The target is an exonuclease domain-containing protein from Spirochaetaceae.

Target sequence: MFTLNTDLLVIDLEATAGTDENGHQTNNFIIDLGAVLLNKELEVVSAFETLIKPEEEISEFITKLTHIDNEMVNNEEFFPGAIDKFHTWLTNALDGRSIKKVRLCAWGTYFDIPLLRKSYQNYGIDFPFSGTAFDIKTMALMWHSLSGKKTDKLQVSSVAKLMDISAKGKYHRAITDAEVEAKILQRVWADLQGLFVQGKSGVIHIKEV

Starting binder sequence: MELREILDSLLEKYKNGEISIDDLKKMDFSGFSEEQRAYLEFFVAVTQLVPKKDAEKILKKLIKALEKVEEKKKKQ

Backbone model:
């Protein structure tokens, strides 16, 4: 097993979506933050979740998608307070290690990571993470390609099912997805080290569903 | 140039010190398919995530696995 240079922090977000009269995206407020800290051996250290009160009401569409409604967030902190709790948790979990030595991971780094960074900027909060975020979806796509199988859509739940990874709760809850994504990361990393299948071909074997 | 040949070339350059991690981070993969970009992006990411000697081992395994997948497709 290879030891990583850094701890990994798997982030998953649920957010509102705004649309103007021309169909363009206007606002995304983070309403759910899930995080799983993995140490340099890819072992789970701790997990964190918090709901976040958005600055605009959650639409019925977003509630149907996320199962998060306005009543659930009514008494939660706005983003600055939620981030303070997040940083407090992370500092404690790192046990003296620097947040700057943590690498962010997400399922599709083109949405969750920019949204998180933008949200910090909007509230004037310094973004403490450095380095390029690591895309778990990229790993899963590569893993599928190496197996010789193709998927028209690559979703966390679909990949987890193919890997026999069980999840508690619904996949639209940020912590549920973050925990599954961490397990996917662990599985792909292990397979690349030849620990999963000792086959003659060197092709990563995917269990039939 | 095929994906495997590109990955082999990048690995050799990385091993020999001809290309740095910073050079890899600046590379533009927009001309590749989503699947091809996944391999290239993983290549770049792993050079950042583990020490150089370990990255070389992981990437060698990746390229070898890709070779076998490609050879299987040719035999069909």
């Amino acid at each position: 097993m290879f030891t990583l240079n850094t701890d990994l922090l798997v982030i998953d977000l649920e957010a509102t979506a705004g649309t103007d009269e021309n169909g363009h995206q206007t606002n995304n407020f983070i309403i759910d933050l899930g995080a799983v800290l993995l140490n340099k051996e890819l072992e789970v250290v701790s997990a964190f979740e918090t709901l976040i009160k958005p600055e605009e009401e959650i639409s019925e569409f977003i509630t149907k998608l996320t199962h998060i409604d306005n009543e659930m967030v009514n008494n939660e902190e706005f983003f600055p307070g939620a981030i303070d709790k997040f940083h407090t948790w992370l500092t404690n979990a790192l046990d003296g290690r620097s947040i700057k030595k943590v690498r962010l991971c997400a399922w599709g780094t083109y949405f969750d990571i920019p949204l998180l960074r933008k949200s910090y900027q909007n509230y004037g909060i310094d973004f403490p993470f450095s380095g390029t975020a690591f895309d778990i979806k990229t790993m899963a796509l590569m893993w599928h390609s190496l197996s010789g199988k193709k998927t028209d859509k690559l979703q966390v739940s679909s990949v987890a099912k193919l890997m026999d990874i069980s999840a508690k709760g619904k996949y639209h809850r940020a912590i549920t997805d973050a925990e599954v994504e961490a397990k996917i990361l662990q599985r792909v990393w292990a397979d690349l080290q030849g620990l999963f299948v000792q086959g003659k071909s060197g092709v990563i074997h995917i269990k039939e569903v | 140039m095929e994906l495997r040949e590109i990955l082999d070339s990048l690995l050799e350059k990385y091993k020999n010190g001809e290309i740095s991690i910073d050079d890899l981070k600046k590379m533009d993969f927009s001309g590749f398919s989503e699947e091809q970009r996944a391999y290239l992006e993983f290549f770049v990411a792993v050079t950042q995530l583990v020490p150089k000697k370990d990255a070389e081992k992981i990437l060698k395994k990746l390229i070898k696995a890709l070779e076998k997948v490609e050879e299987k497709k040719k035999k069909q």

All structures and outcomes described here are computed predictions, not laboratory measurements.

## Trial 1: K25E/I58L

Per the model, K25E/I58L probably leaves affinity for the target about the same. In binder helix 2, E25 hydrogen-bonds to target T132, which the lysine only grazes. In helix 4, L58 keeps target F2 but trades W189 for L192 and Q193. These shifts bring no evident net gain, and the starting design remains the parent sequence.

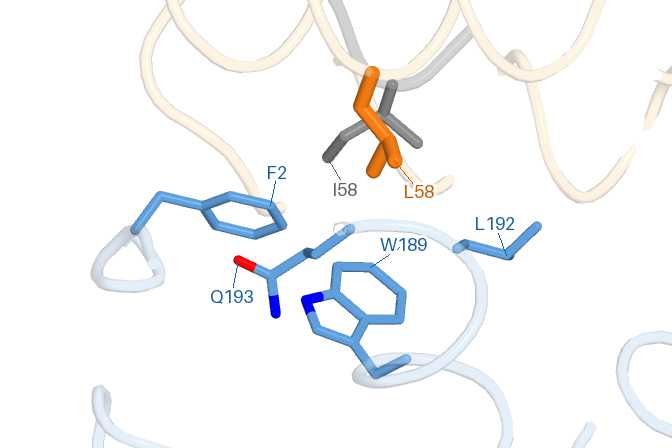
Binder I58L is shown with target F2, W189, L192 and Q193, with the old side chain gray, the new one orange and target residues blue. Each close-up shows one of several predicted models, with close polar atoms joined by dashes; the description keeps to bonds found in a majority of the models.

## Trial 2: S9Q/V50L

The model estimates that S9Q/V50L does not appreciably change binding. Position 9, in binder helix 1, makes no lasting target contact in either form. In the loop after helix 3, L50 retains valine's packing against target L4 and W189 and its backbone hydrogen bond to N5, and also reaches F2. Neither replacement is kept.

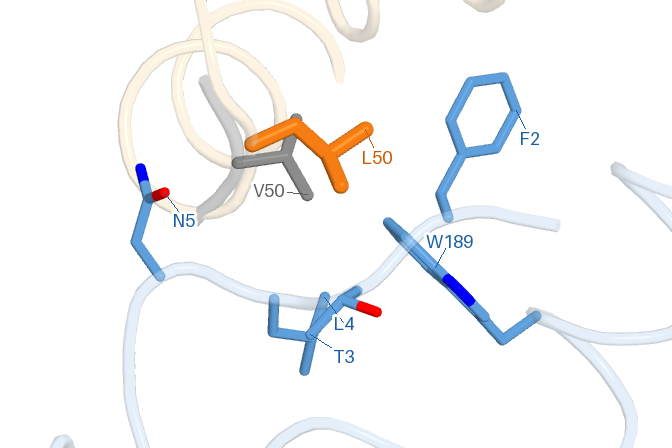
Binder V50L is shown with target F2, T3, L4, N5 and W189.

## Trial 3: V50L/L66V

Against the parent sequence, V50L/L66V is predicted to be roughly equivalent. Binder L50 again reaches target F2, this time without the backbone hydrogen bond to N5. Position 66, in helix 4, only brushes target L146 as either leucine or valine, so it probably has little packing to lose. The parent sequence stands.

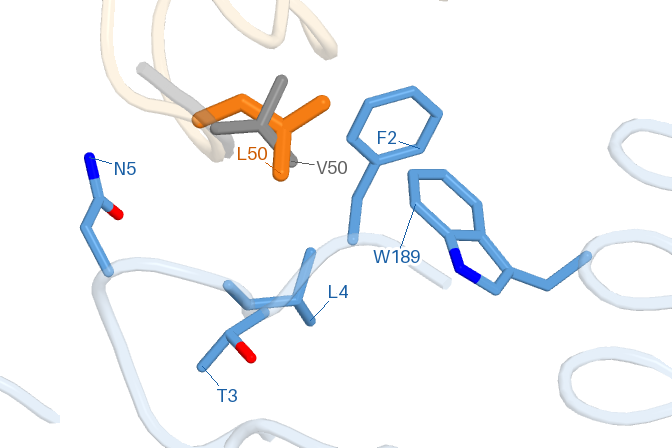
Binder V50L appears beside target F2, T3, L4, N5 and W189.

## Trial 4: K26A/F42V

The K26A/F42V form of the binder is predicted to grip the target more tightly. In helix 3, F42 lies against target M139, M142, W189 and L192, whereas V42 keeps only the methionines. Binder L49 now meets target W189, and binder L62 moves from target L146 to L192.

The smaller side chain may let these leucines settle onto the nonpolar surface that the ring vacates. Position 26, in helix 2, has no persistent target contact, making F42V the likelier cause, although it is not tested alone. Both replacements enter the parent sequence.

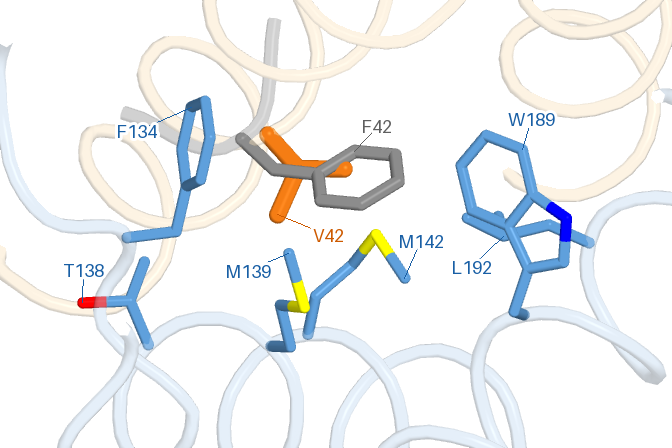
Binder F42V is shown with target F134, T138, M139, M142, W189 and L192.

## Trial 5: A45S/K57E

Compared with the parent sequence, A45S/K57E produces about equivalent predicted binding. S45, in binder helix 3, rests on target F134 as alanine does. Position 57, in helix 4, stays against target F2 despite the charge reversal, suggesting that charge matters little there. Neither replacement is carried forward.

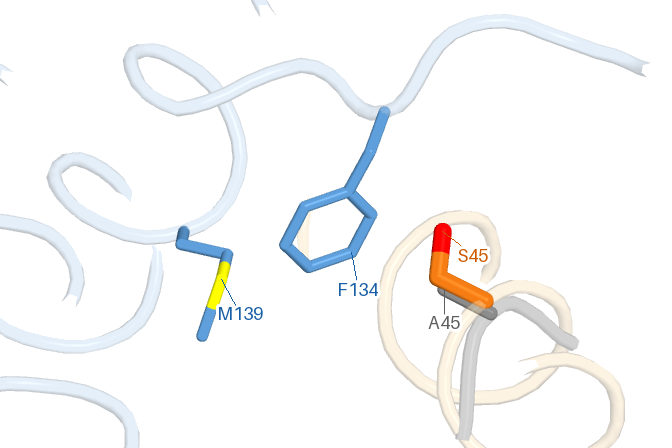
Binder A45S is shown with target F134 and M139.

## Trial 6: I58R/K61L

With I58R/K61L in place, the target is predicted to be engaged less well than by the parent sequence. In binder helix 4, R58 keeps target F2 and Q193 but loses W189. L61 cannot form lysine's hydrogen bond to the target Q193 backbone and only skims L192 and G194. A charge on an aromatic patch and a lost hydrogen bond are both plausible costs. The pair is dropped.

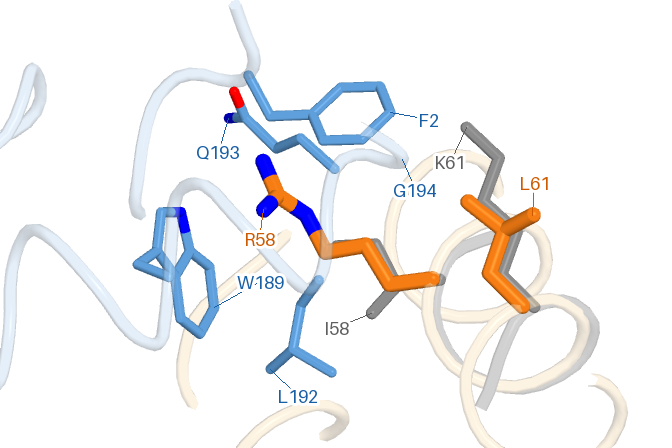
Binder I58R/K61L is shown with target F2, W189, L192, Q193 and G194.

## Trial 7: E34R/V69I

Per the model, E34R/V69I probably has little effect on affinity. R34, in binder helix 3, keeps the contact with target L141 and extends to L154. Since either charge serves, the contact may rely on the side chain's hydrocarbon portion. In helix 4, I69 meets target L146 as valine does. The parent sequence is unchanged.

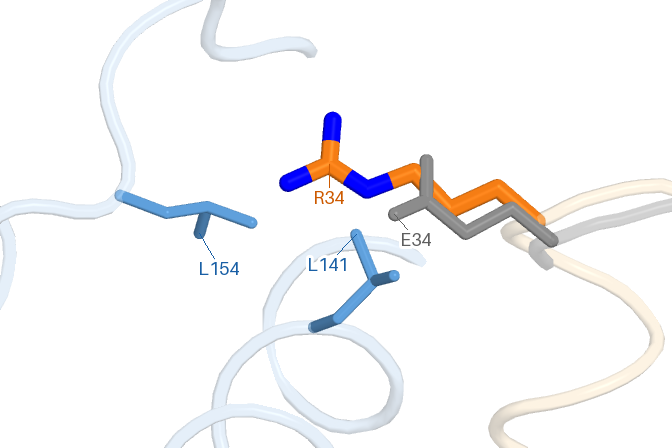
Binder E34R is shown with target L141 and L154.

## Trial 8: E34K/V50A

The model estimates that E34K/V50A leaves binding much as it is. Binder K34 also lies against target L141. In the loop, A50 gives up target L4 but touches F2 and W189 and retains the hydrogen bond to N5. That bond uses the backbone, which may explain the tolerance for a shorter side chain. Neither replacement is adopted.

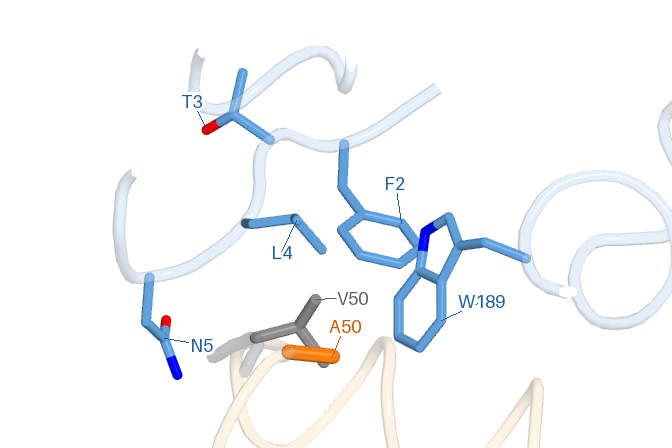
Binder V50A is shown with target F2, T3, L4, N5 and W189.

## Trial 9: E35D/E41A

Against the parent sequence, E35D/E41A is predicted to bind more weakly. In binder helix 3, E35 hydrogen-bonds to target S145 and E41 to target T138, and both bonds disappear. Aspartate is presumably too short, while alanine has no polar side chain. Helix 4 gains contacts with target F196 and I204 but loses others with L192 and the Q193 backbone. The cost cannot be assigned to one replacement, and both are discarded.

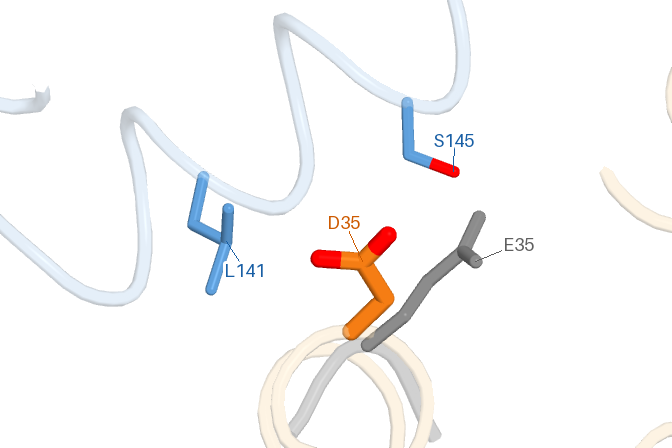
Binder E35D is shown with target L141 and S145.

## Trial 10: V42D/L49M

The V42D/L49M form is predicted to grip the target far less tightly than the parent sequence. Binder D42 leaves target M139 and M142 for F134, D135 and T138, hydrogen-bonding to the D135 backbone. The binder shifts, and its E35 loses target S145. Further along helix 3, M49 keeps leucine's contacts and adds target L4 and R103. The likelier cause is therefore a carboxylate facing nonpolar methionines. Neither replacement is kept.

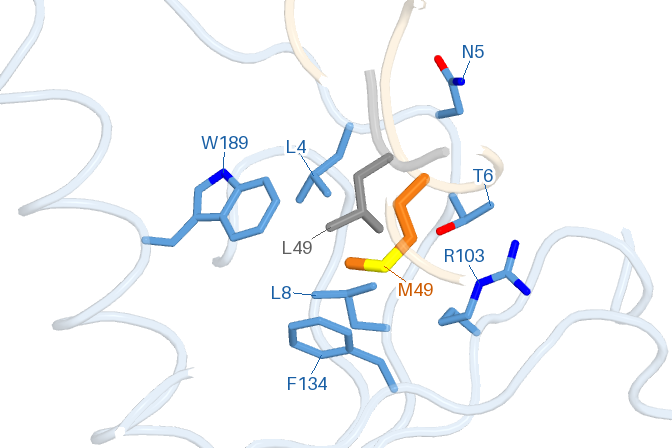
Binder L49M is shown with target L4, N5, T6, L8, R103, F134 and W189.

## Trial 11: Y39A/V50A

Compared with the parent sequence, Y39A/V50A produces much looser predicted binding. Y39, in binder helix 3, covers target M142, S145 and L146 and hydrogen-bonds to S145, whereas alanine scarcely reaches M142. Binder A50 keeps only its backbone bond to target N5. Because V50A is tolerated in trial 8, removing the tyrosine probably accounts for most of the loss. The pair is set aside.

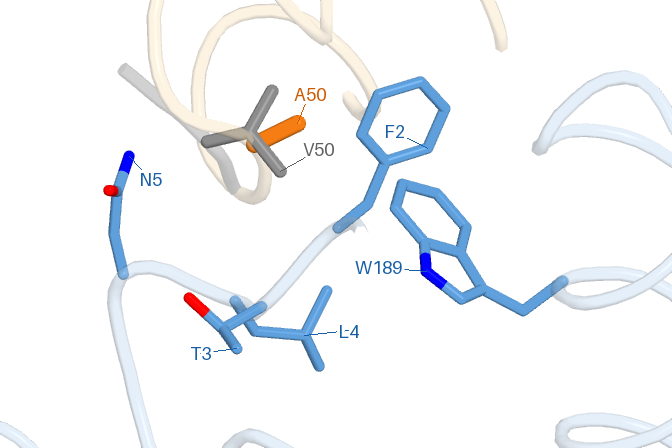
Binder V50A appears beside target F2, T3, L4, N5 and W189.

## Trial 12: E35Q/L62I

With E35Q/L62I in place, the target is expected to be engaged about as well as by the parent sequence. Binder Q35 preserves the hydrogen bond to target S145 that D35 loses, suggesting that reach matters more than charge. In helix 4, I62 contacts target M142 and L192 just as leucine does. The parent sequence stands.

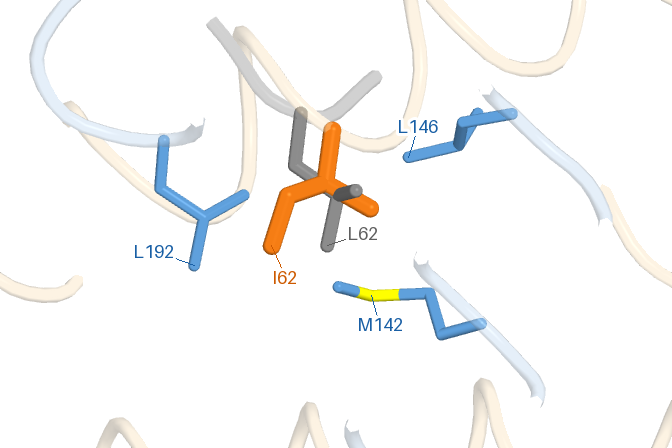
Binder L62I is shown with target M142, L146 and L192.

## Trial 13: Y39F/V42L

Per the model, Y39F/V42L probably lowers affinity sharply. Binder F39 still covers target M142, S145 and L146 but lacks the hydroxyl that bonds to S145. Binder L42 keeps target M142 and loses M139. Either loss may matter, though such modest contact changes do not fully explain so large a drop. Bulk alone is a doubtful explanation, since the starting design accommodates phenylalanine at 42. Both replacements are rejected.

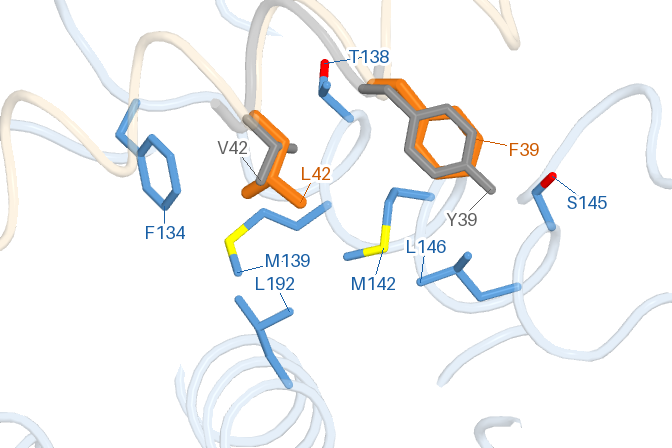
Binder Y39F/V42L is shown with target F134, T138, M139, M142, S145, L146 and L192.

## Trial 14: K57L/L62Y

The model estimates that K57L/L62Y strengthens binding. In binder helix 4, Y62 keeps target M142 and L192 and adds L146, so the larger ring appears to span a patch that leucine covers only in part. L57 no longer holds contact with target F2, and binder K61 loses its hydrogen bond to the target Q193 backbone, which is evidently dispensable here. The contacts point toward L62Y, but its effect is not isolated. Both replacements join the parent sequence.

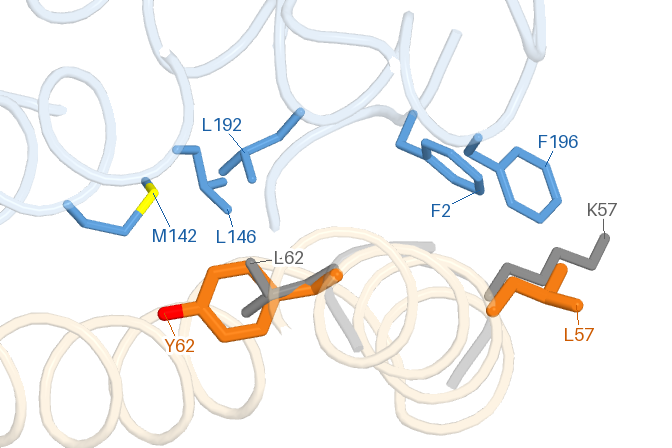
Binder K57L/L62Y is shown with target F2, M142, L146, L192 and F196.

## Trial 15: V50L/K61A

Against the parent sequence, V50L/K61A is predicted to bind far more weakly. Binder L50 makes the same contacts as valine. In helix 4, K61 lies against target L195, whereas A61 only grazes F196. The binder shifts, and its E34 and E35 lose target L141 and S145, respectively. V50L is tolerated in an earlier background, so the lysine's long side chain may be helping to hold the binder in position. Neither replacement is kept.

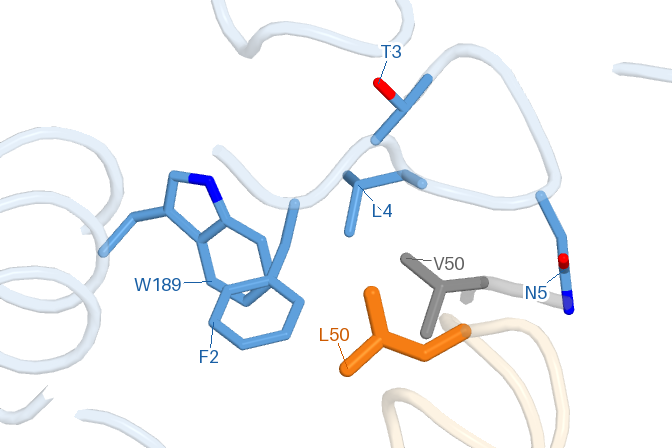
Binder V50L is drawn with target F2, T3, L4, N5 and W189.

## The resulting design

The best design overall comes from trial 14 and carries K26A/F42V/K57L/L62Y. It is predicted to bind better than the starting design, and its interface is modelled with confidence.

Final binder sequence: MELREILDSLLEKYKNGEISIDDLKAMDFSGFSEEQRAYLEVFVAVTQLVPKKDAELILKKYIKALEKVEEKKKKQ

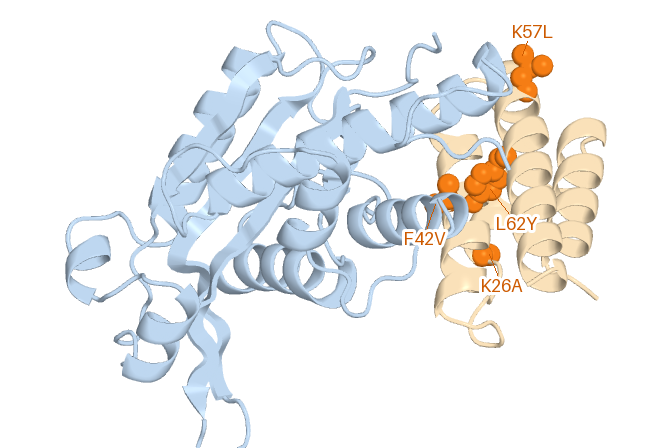
The final complex is shown with the target pale blue, the binder pale orange and side chains that differ from the start as orange spheres.

The predictions favor a binder whose helices 3 and 4 cover the nonpolar surface around target M139, M142, L146, W189 and L192. The preferred combination has compact valine at binder position 42, tyrosine at 62, an aliphatic residue at 58 and lysine at 61. Hydrogen bonds complete the fit: binder Y39 and a glutamate or glutamine at 35 reach target S145, binder E41 reaches target T138, and backbone bonds tie binder positions 48 to 50 to target N5. Binder positions 34, 45, 50, 57 and 69 allow some variation.

Because the replacements come in pairs, individual preferences remain inferences. Within that limit, the predictions favor avoiding a charge at binder position 42 or 58, shortened side chains at 35, 41 or 61, and the loss of tyrosine at 39, even to phenylalanine when leucine occupies 42.